The target is a MarR family winged helix-turn-helix transcriptional regulator from Brevibacillus.

Target sequence: MPFPSDVLLAISKRMTDSSWEILQILKSKESLAILDLMALSQLKQSKFSTELARLDGAALIEQQKDPKDNRRIFVSINENGLAIMSYRS

Starting nanobody, numbered sequentially along the chain: QVQLQESGGGLEQAGDSLRLSCAASGLTISTKSFGWFRQAPGKEREFVAYINGVDGSTYYTNSVKGRFTISRDNAKNTVYLQMNSLKPEDTAVYYCARKLGGVDPRDPEGYYYWGQGTQVTVSS

Computed backbone of the complex, before any changes:
Amino acid sequence: MPFPSDVLLAISKRMTDSSWEILQILKSKESLAILDLMALSQLKQSKFSTELARLDGAALIEQQKDPKDNRRIFVSINENGLAIMSYRS
Amino acid sequence: QVQLQESGGGLEQAGDSLRLSCAASGLTISTKSFGWFRQAPGKEREFVAYINGVDGSTYYTNSVKGRFTISRDNAKNTVYLQMNSLKPEDTAVYYCARKLGGVDPRDPEGYYYWGQGTQVTVSS
């Protein structure tokens, strides 16, 4: 179940244009390797890392290590990340 | 641990219909993207169908468009492949897979979890 609407609204006020754009990429692809996500975002690594941490800390995405290559991480949008997209103003 | 289990394969006659099921455990399929692939004897595994778990959009290889439909039932935690107007060239082992990476849903390298497969045989 997604977060209640008042929680999603509060989180949405802390989103940046870059964090919204990352979520939009993940909405269209559902899950991506972290390096592919960064490349598609066109953000420099430091900005990308900050925005990804913001999304992760708000529980809008999931991260999963590739067991075949522990240097590879997959990032996926979750139910809260999907629900919050309607709060973008 | 994540498991995908295909079922519903069998022997069919050309023109028949068949529905394949992919039951997931250890993973909730809601919001997640899946594909069906198939492998005929002596051939490489080939893409059949894809469903985006987020917006429900679908994509099919050309040879199955209009005949096959990928769908899901979140309540049953199951992905389906409805196969209508079967042809002998549809004979293959069919695999369900969970997409985690890759930009192109046709690329099997973007799929991490795979089922064991279910045999579909279509006689003329």

All structures and binding effects described here are computed, and none has been measured.

## Variant 1: T31V and N52R

What happens when the binder takes T31V in CDR1 and N52R in CDR2? It is predicted to bind better, and both mutations are carried forward.

Binder T31 rested against target L82, whereas the valine lies against N78 and E79. Binder N52 hydrogen bonded to the backbone of target S28. The longer, positively charged arginine keeps that bond, reaches the K27 backbone and forms a salt bridge with target E30.

Nearby, binder R98 trades its own salt bridge with target E30 for a hydrogen bond to Q64, and binder S30 gains one to target E79. Arginine seems well matched to this site, but the credit cannot be divided between the mutations.

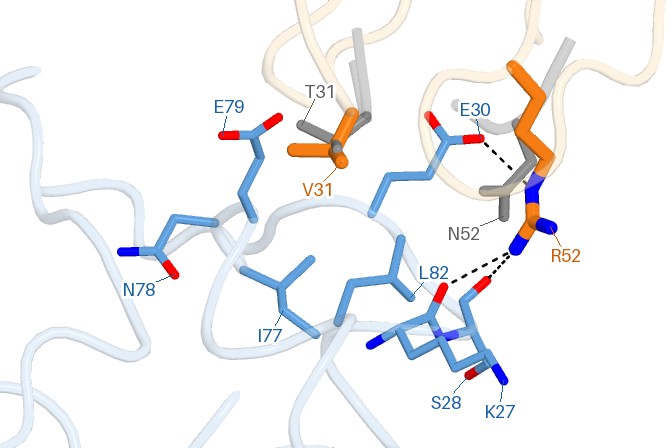
N52R and T31V near target K27, S28, E30, N78, E79 and L82, with old side chains in gray, new ones in orange and target residues in blue. Here and below, any dashes link polar atoms that lie close in one sampled model; the text counts only contacts that most of the models share.

## Variant 2: Y112W

How does Y112W, in the binder's CDR3, compare with the best design so far? Computed binding goes down, so the tyrosine stays.

Binder Y112 lies across target D66, P67, K68 and F74. Tryptophan keeps most of this surface but loses K68, and binder L100 comes away from target F74. The larger ring may fit less well and disturb its neighbor.

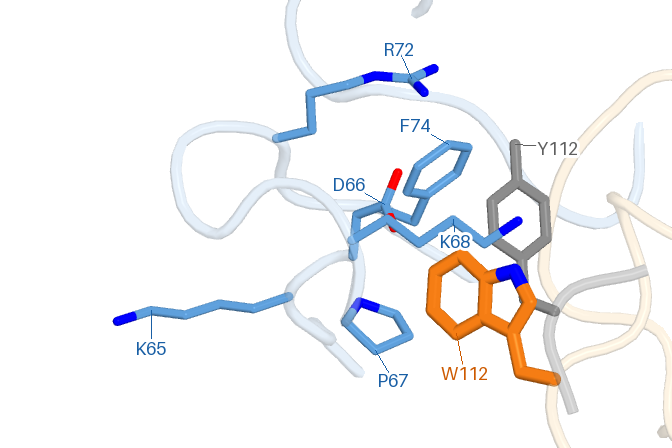
Y112W beside target D66, P67, K68 and F74.

## Variant 3: V31L

What does V31L do in the binder's CDR1? The calculation disfavors it, and valine is kept.

Like valine, leucine sits against target N78 and E79, and it also reaches L82. Elsewhere, however, binder R98 loses its hydrogen bond to target Q64. Accommodating the longer side chain may shift the binder enough to cost more than the added contact provides.

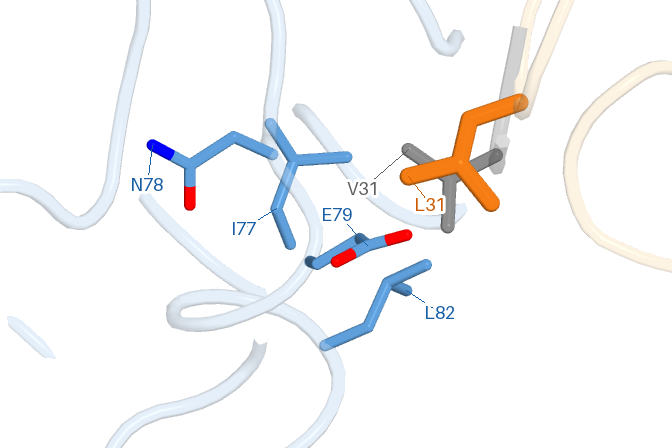
V31L with target N78, E79 and L82.

## Variant 4: K99G and Y112K

How does the binder fare with K99G and Y112K together in CDR3? It is predicted to bind far worse, and neither mutation is kept.

The variant has no reliable modelled position on the target, so its contacts cannot be read. Binder K99 had no consistent partner, while Y112 covered the target's D66 to K68 loop and F74. Losing that aromatic surface is a plausible cause, though glycine at 99 could also loosen CDR3.

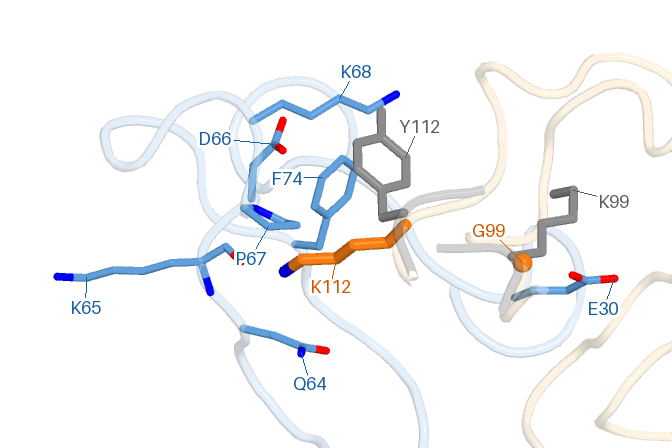
Y112K and K99G, overlaid on the earlier design's pose, with target E30, D66, P67, K68 and F74.

## Variant 5: V31K and R98Q

What follows from pairing V31K in CDR1 with R98Q in CDR3? Computed binding falls sharply, and the pair is dropped.

Previously, binder V31 nestled against target N78 and E79, and binder R98 hydrogen bonded to target Q64. No dependable arrangement of the complex emerges after the change. Lysine might seem a good partner for E79, but it could be too long for the site, and glutamine may not replace arginine's reach. Either could be responsible.

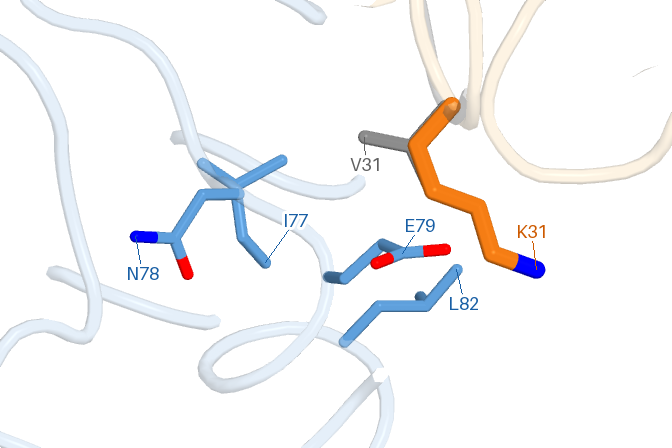
V31K, overlaid on the earlier design's pose, near target N78, E79 and L82.

## Variant 6: V54W and L100S

What is the effect of V54W in CDR2 combined with L100S in CDR3? The calculation strongly disfavors this variant, so both original residues remain.

Binder V54 only grazed target K27, I77 and L82. Binder L100 leaned on target F74 and made a backbone hydrogen bond to target S31. The variant cannot be placed with confidence. Tryptophan may crowd its site, while the small, polar serine gives up a hydrophobic partner for F74.

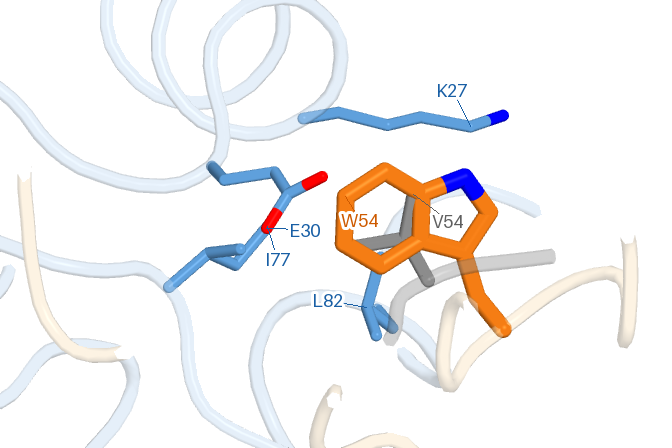
V54W near target K27, E30, I77 and L82.

## Variant 7: S30T and V54I

Do S30T in CDR1 and V54I in CDR2 make a difference? Predicted binding stays about the same, and the best design so far is unchanged.

Threonine at binder position 30 still touches target E79 but lacks the serine's hydrogen bond. Isoleucine at 54 turns a light touch into firmer contact with target K27, E30 and L82. Binder Y113 also loses a hydrogen bond to target Q64. These gains and losses may cancel, or each may matter little.

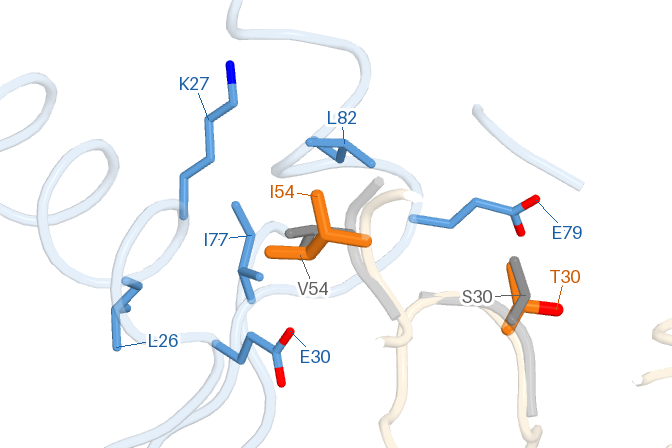
V54I and S30T with target K27, E30, E79 and L82.

## Variant 8: V103A and P108A

What comes of V103A and P108A, both in the binder's CDR3? This variant is favored by the calculation and becomes the best design so far.

Neither position holds a consistent contact with the target just before or after the change, so contacts do not explain the gain. Removing a branched side chain and a rigid proline might let the loop settle more comfortably, but that is conjecture.

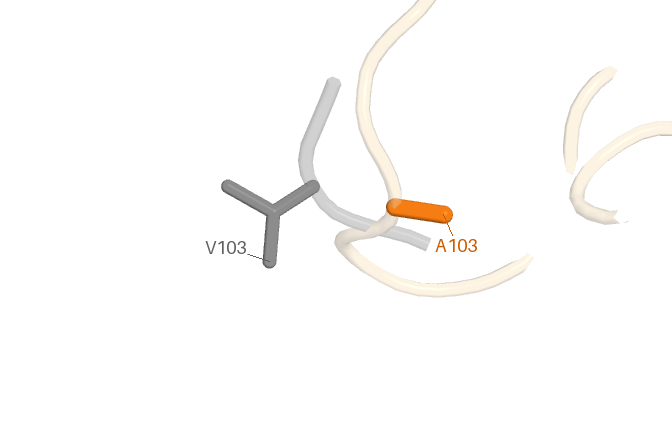
V103A, with no target residue close enough to be drawn.

## Variant 9: S33G

How does the binder respond to S33G in CDR1? Computed binding is essentially unchanged, and serine is retained.

Binder S33 hydrogen bonded to target E30, which glycine only brushes. The backbone of binder G53 now bonds to E30 instead, and the backbone bond to target S31 passes from binder G101 to L100. The serine appears dispensable, perhaps because a neighbor can take over its role.

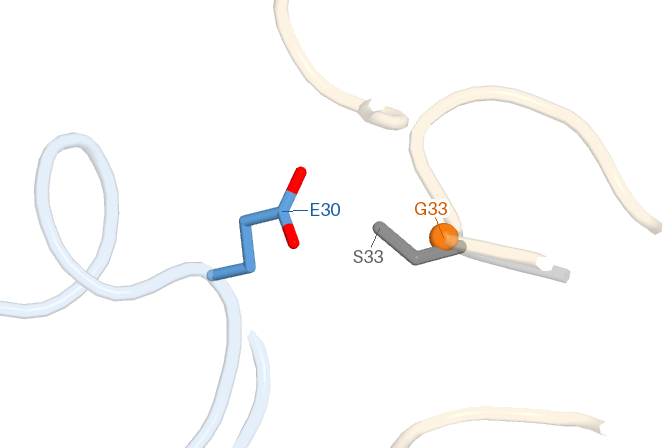
S33G beside target E30.

## Variant 10: G53D

What does G53D bring to the binder's CDR2? The variant is predicted to bind much worse and is set aside.

Binder G53 sat at the edge of contact with target E30, and with aspartate there is no trustworthy model of the complex. The new negative charge may repel E30. Alternatively, the loop may need a backbone shape that glycine adopts more easily. Here a single mutation shows that a position with little direct contact can still be sensitive.

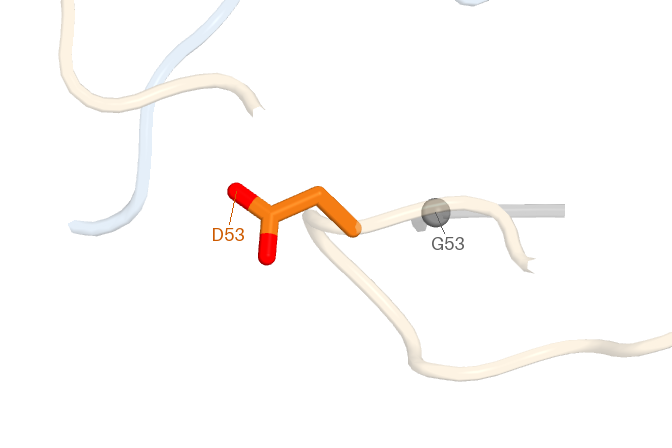
G53D, with no target residue near enough to be shown.

## Variant 11: G101H and Y112W

How do G101H and Y112W perform together in CDR3? Computed binding drops, and neither is adopted.

Binder G101 made a backbone hydrogen bond to target S31. Histidine instead lies against target F74, while binder L100 leaves F74 and takes over the S31 bond. At binder position 112, tryptophan keeps P67 but loses the tyrosine's contacts with target D66 and F74. Y112W was already disfavored in an earlier design, so this result says little about histidine alone.

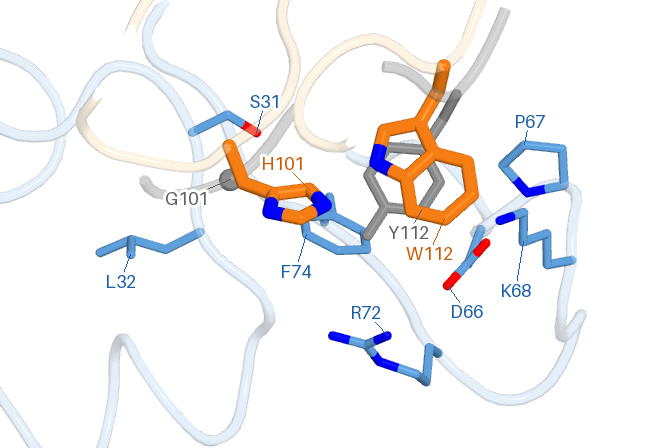
Y112W and G101H with target S31, D66, P67 and F74.

## Variant 12: R52N and K99R

What if R52N restores the starting residue in CDR2 while K99R alters CDR3? The calculation disfavors the combination, leaving R52 and K99 in place.

Binder R52 formed a salt bridge with target E30 and a hydrogen bond to the S28 backbone. Asparagine manages only a hydrogen bond to E30. Binder position 99, which had merely skimmed target S31, now supplies a salt bridge to E30. That replacement does not rescue the variant, which suggests that arginine is useful specifically at 52, although K99R could carry its own cost.

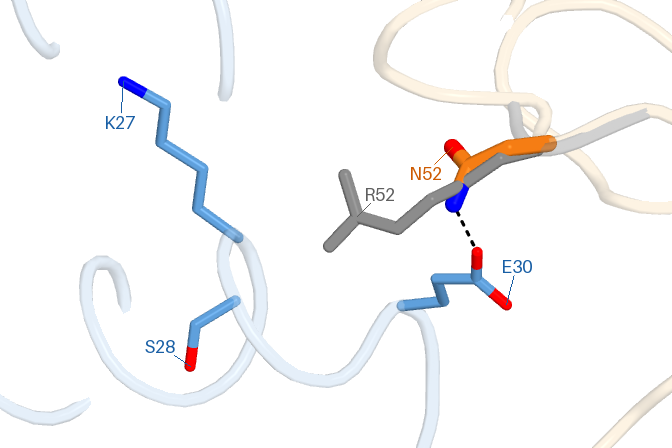
R52N with target K27, S28 and E30.

## Variant 13: S30L

Does S30L in the binder's CDR1 matter? The calculation shows no clear preference, so serine stays.

Leucine remains against target E79 but cannot make the serine's side-chain hydrogen bond. Binder R52 meanwhile gains a bond to the backbone of target K27. Together with the variant containing S30T, this suggests that the hydrogen bond to E79 is optional.

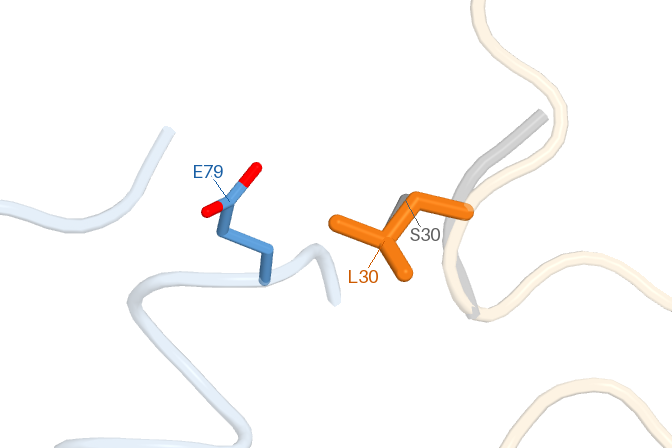
S30L beside target E79.

## Variant 14: K32R and V54A

Where do K32R in CDR1 and V54A in CDR2 take the design? Computed binding goes down steeply, and both are discarded.

Arginine preserves the salt bridge that binder K32 made with target E62. Alanine at binder position 54 still grazes target K27 but loses the valine's light contact with I77 and L82. These small differences do not account for so large a drop. Valine may be filling useful space, or arginine may fit less well than lysine.

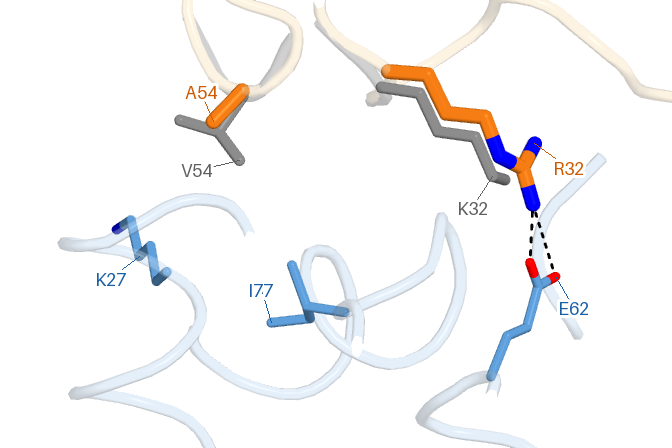
V54A and K32R with target K27, E62 and I77.

## Variant 15: G102D

What is the result of G102D in the binder's CDR3? It is predicted to bind better and is carried forward.

Binder G102 made only glancing contact with target S31 and L32. Aspartate settles against L32, although this brings its negative charge near target D36, and binder Y113 loses a hydrogen bond to the target K65 backbone. The added packing, or a less flexible loop, may outweigh those costs. Nothing here shows that the charge itself helps.

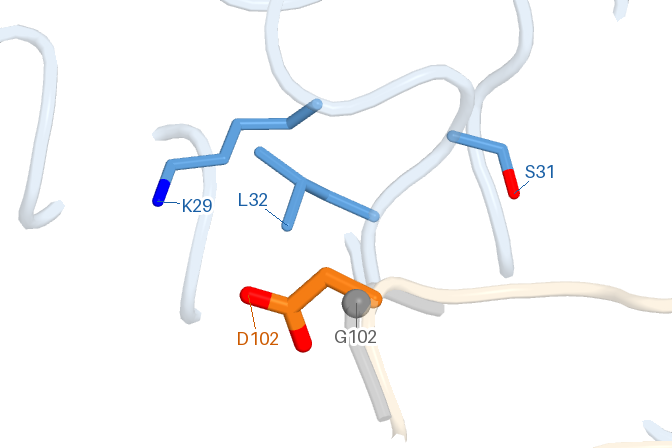
G102D near target K29, S31 and L32.

## Variant 16: L100F

How does L100F affect the binder's CDR3? Computed binding declines, so leucine remains.

Binder L100 rested on target F74. Phenylalanine keeps that contact and adds target Q64, while binder R98 gains a hydrogen bond to target S76. The contacts alone do not explain the decline, though the larger, stiffer ring might strain the loop.

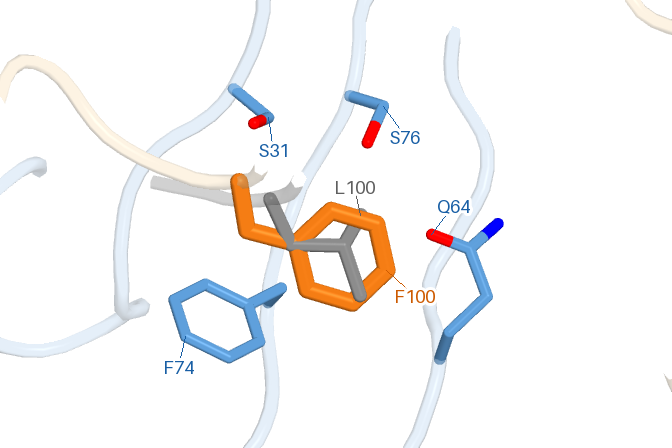
L100F with target Q64, F74 and S76.

## What the target wants from a binder

The best design overall is variant 15, which carries T31V, N52R, G102D, V103A and P108A. It is predicted to bind far better than the starting nanobody, with moderate confidence in the modelled interface.

Final sequence: QVQLQESGGGLEQAGDSLRLSCAASGLTISVKSFGWFRQAPGKEREFVAYIRGVDGSTYYTNSVKGRFTISRDNAKNTVYLQMNSLKPEDTAVYYCARKLGDADPRDAEGYYYWGQGTQVTVSS

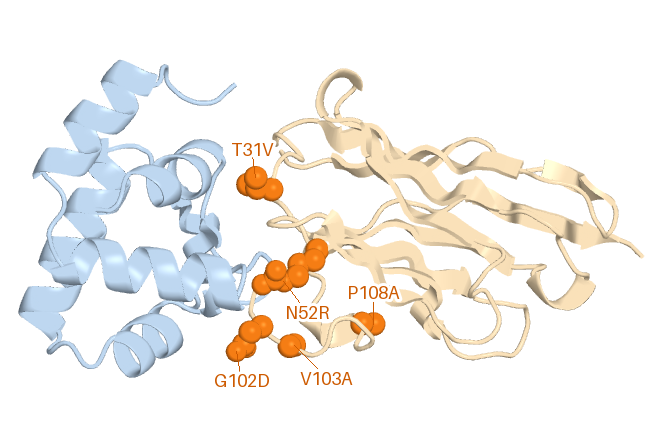
The final complex, with the target in pale blue, the binder in pale orange and side chains that differ from the start as orange spheres.

In CDR1, the predictions favor a compact valine at binder position 31, against target N78, E79 and L82, and retain K32 as a positive partner for target E62. Binder S30 and S33 hydrogen bond to target E79 and E30, but both tolerate substitution.

In CDR2, they favor arginine at 52, glycine at 53 and a medium-sized hydrophobic residue at 54, beside target E30. In the final model, binder R52 keeps its hydrogen bond to the target S28 backbone, though the E30 salt bridge is no longer evident.

In CDR3, they favor leucine at 100 against target F74, and tyrosine at 112 covering target D66, P67 and F74 and hydrogen bonding to R72. Binder Y113 also rests on P67, the G101 backbone bonds to target S31, and D102 packs against target L32. Alanines at binder positions 103 and 108 are favored as a pair.

The predictions argue against aspartate at binder position 53 and against the bulkier V31L, L100F and Y112W. The steep computed losses from paired mutations are warnings about those combinations, without singling out either member. On this target, added contact alone is a poor guide to better predicted binding.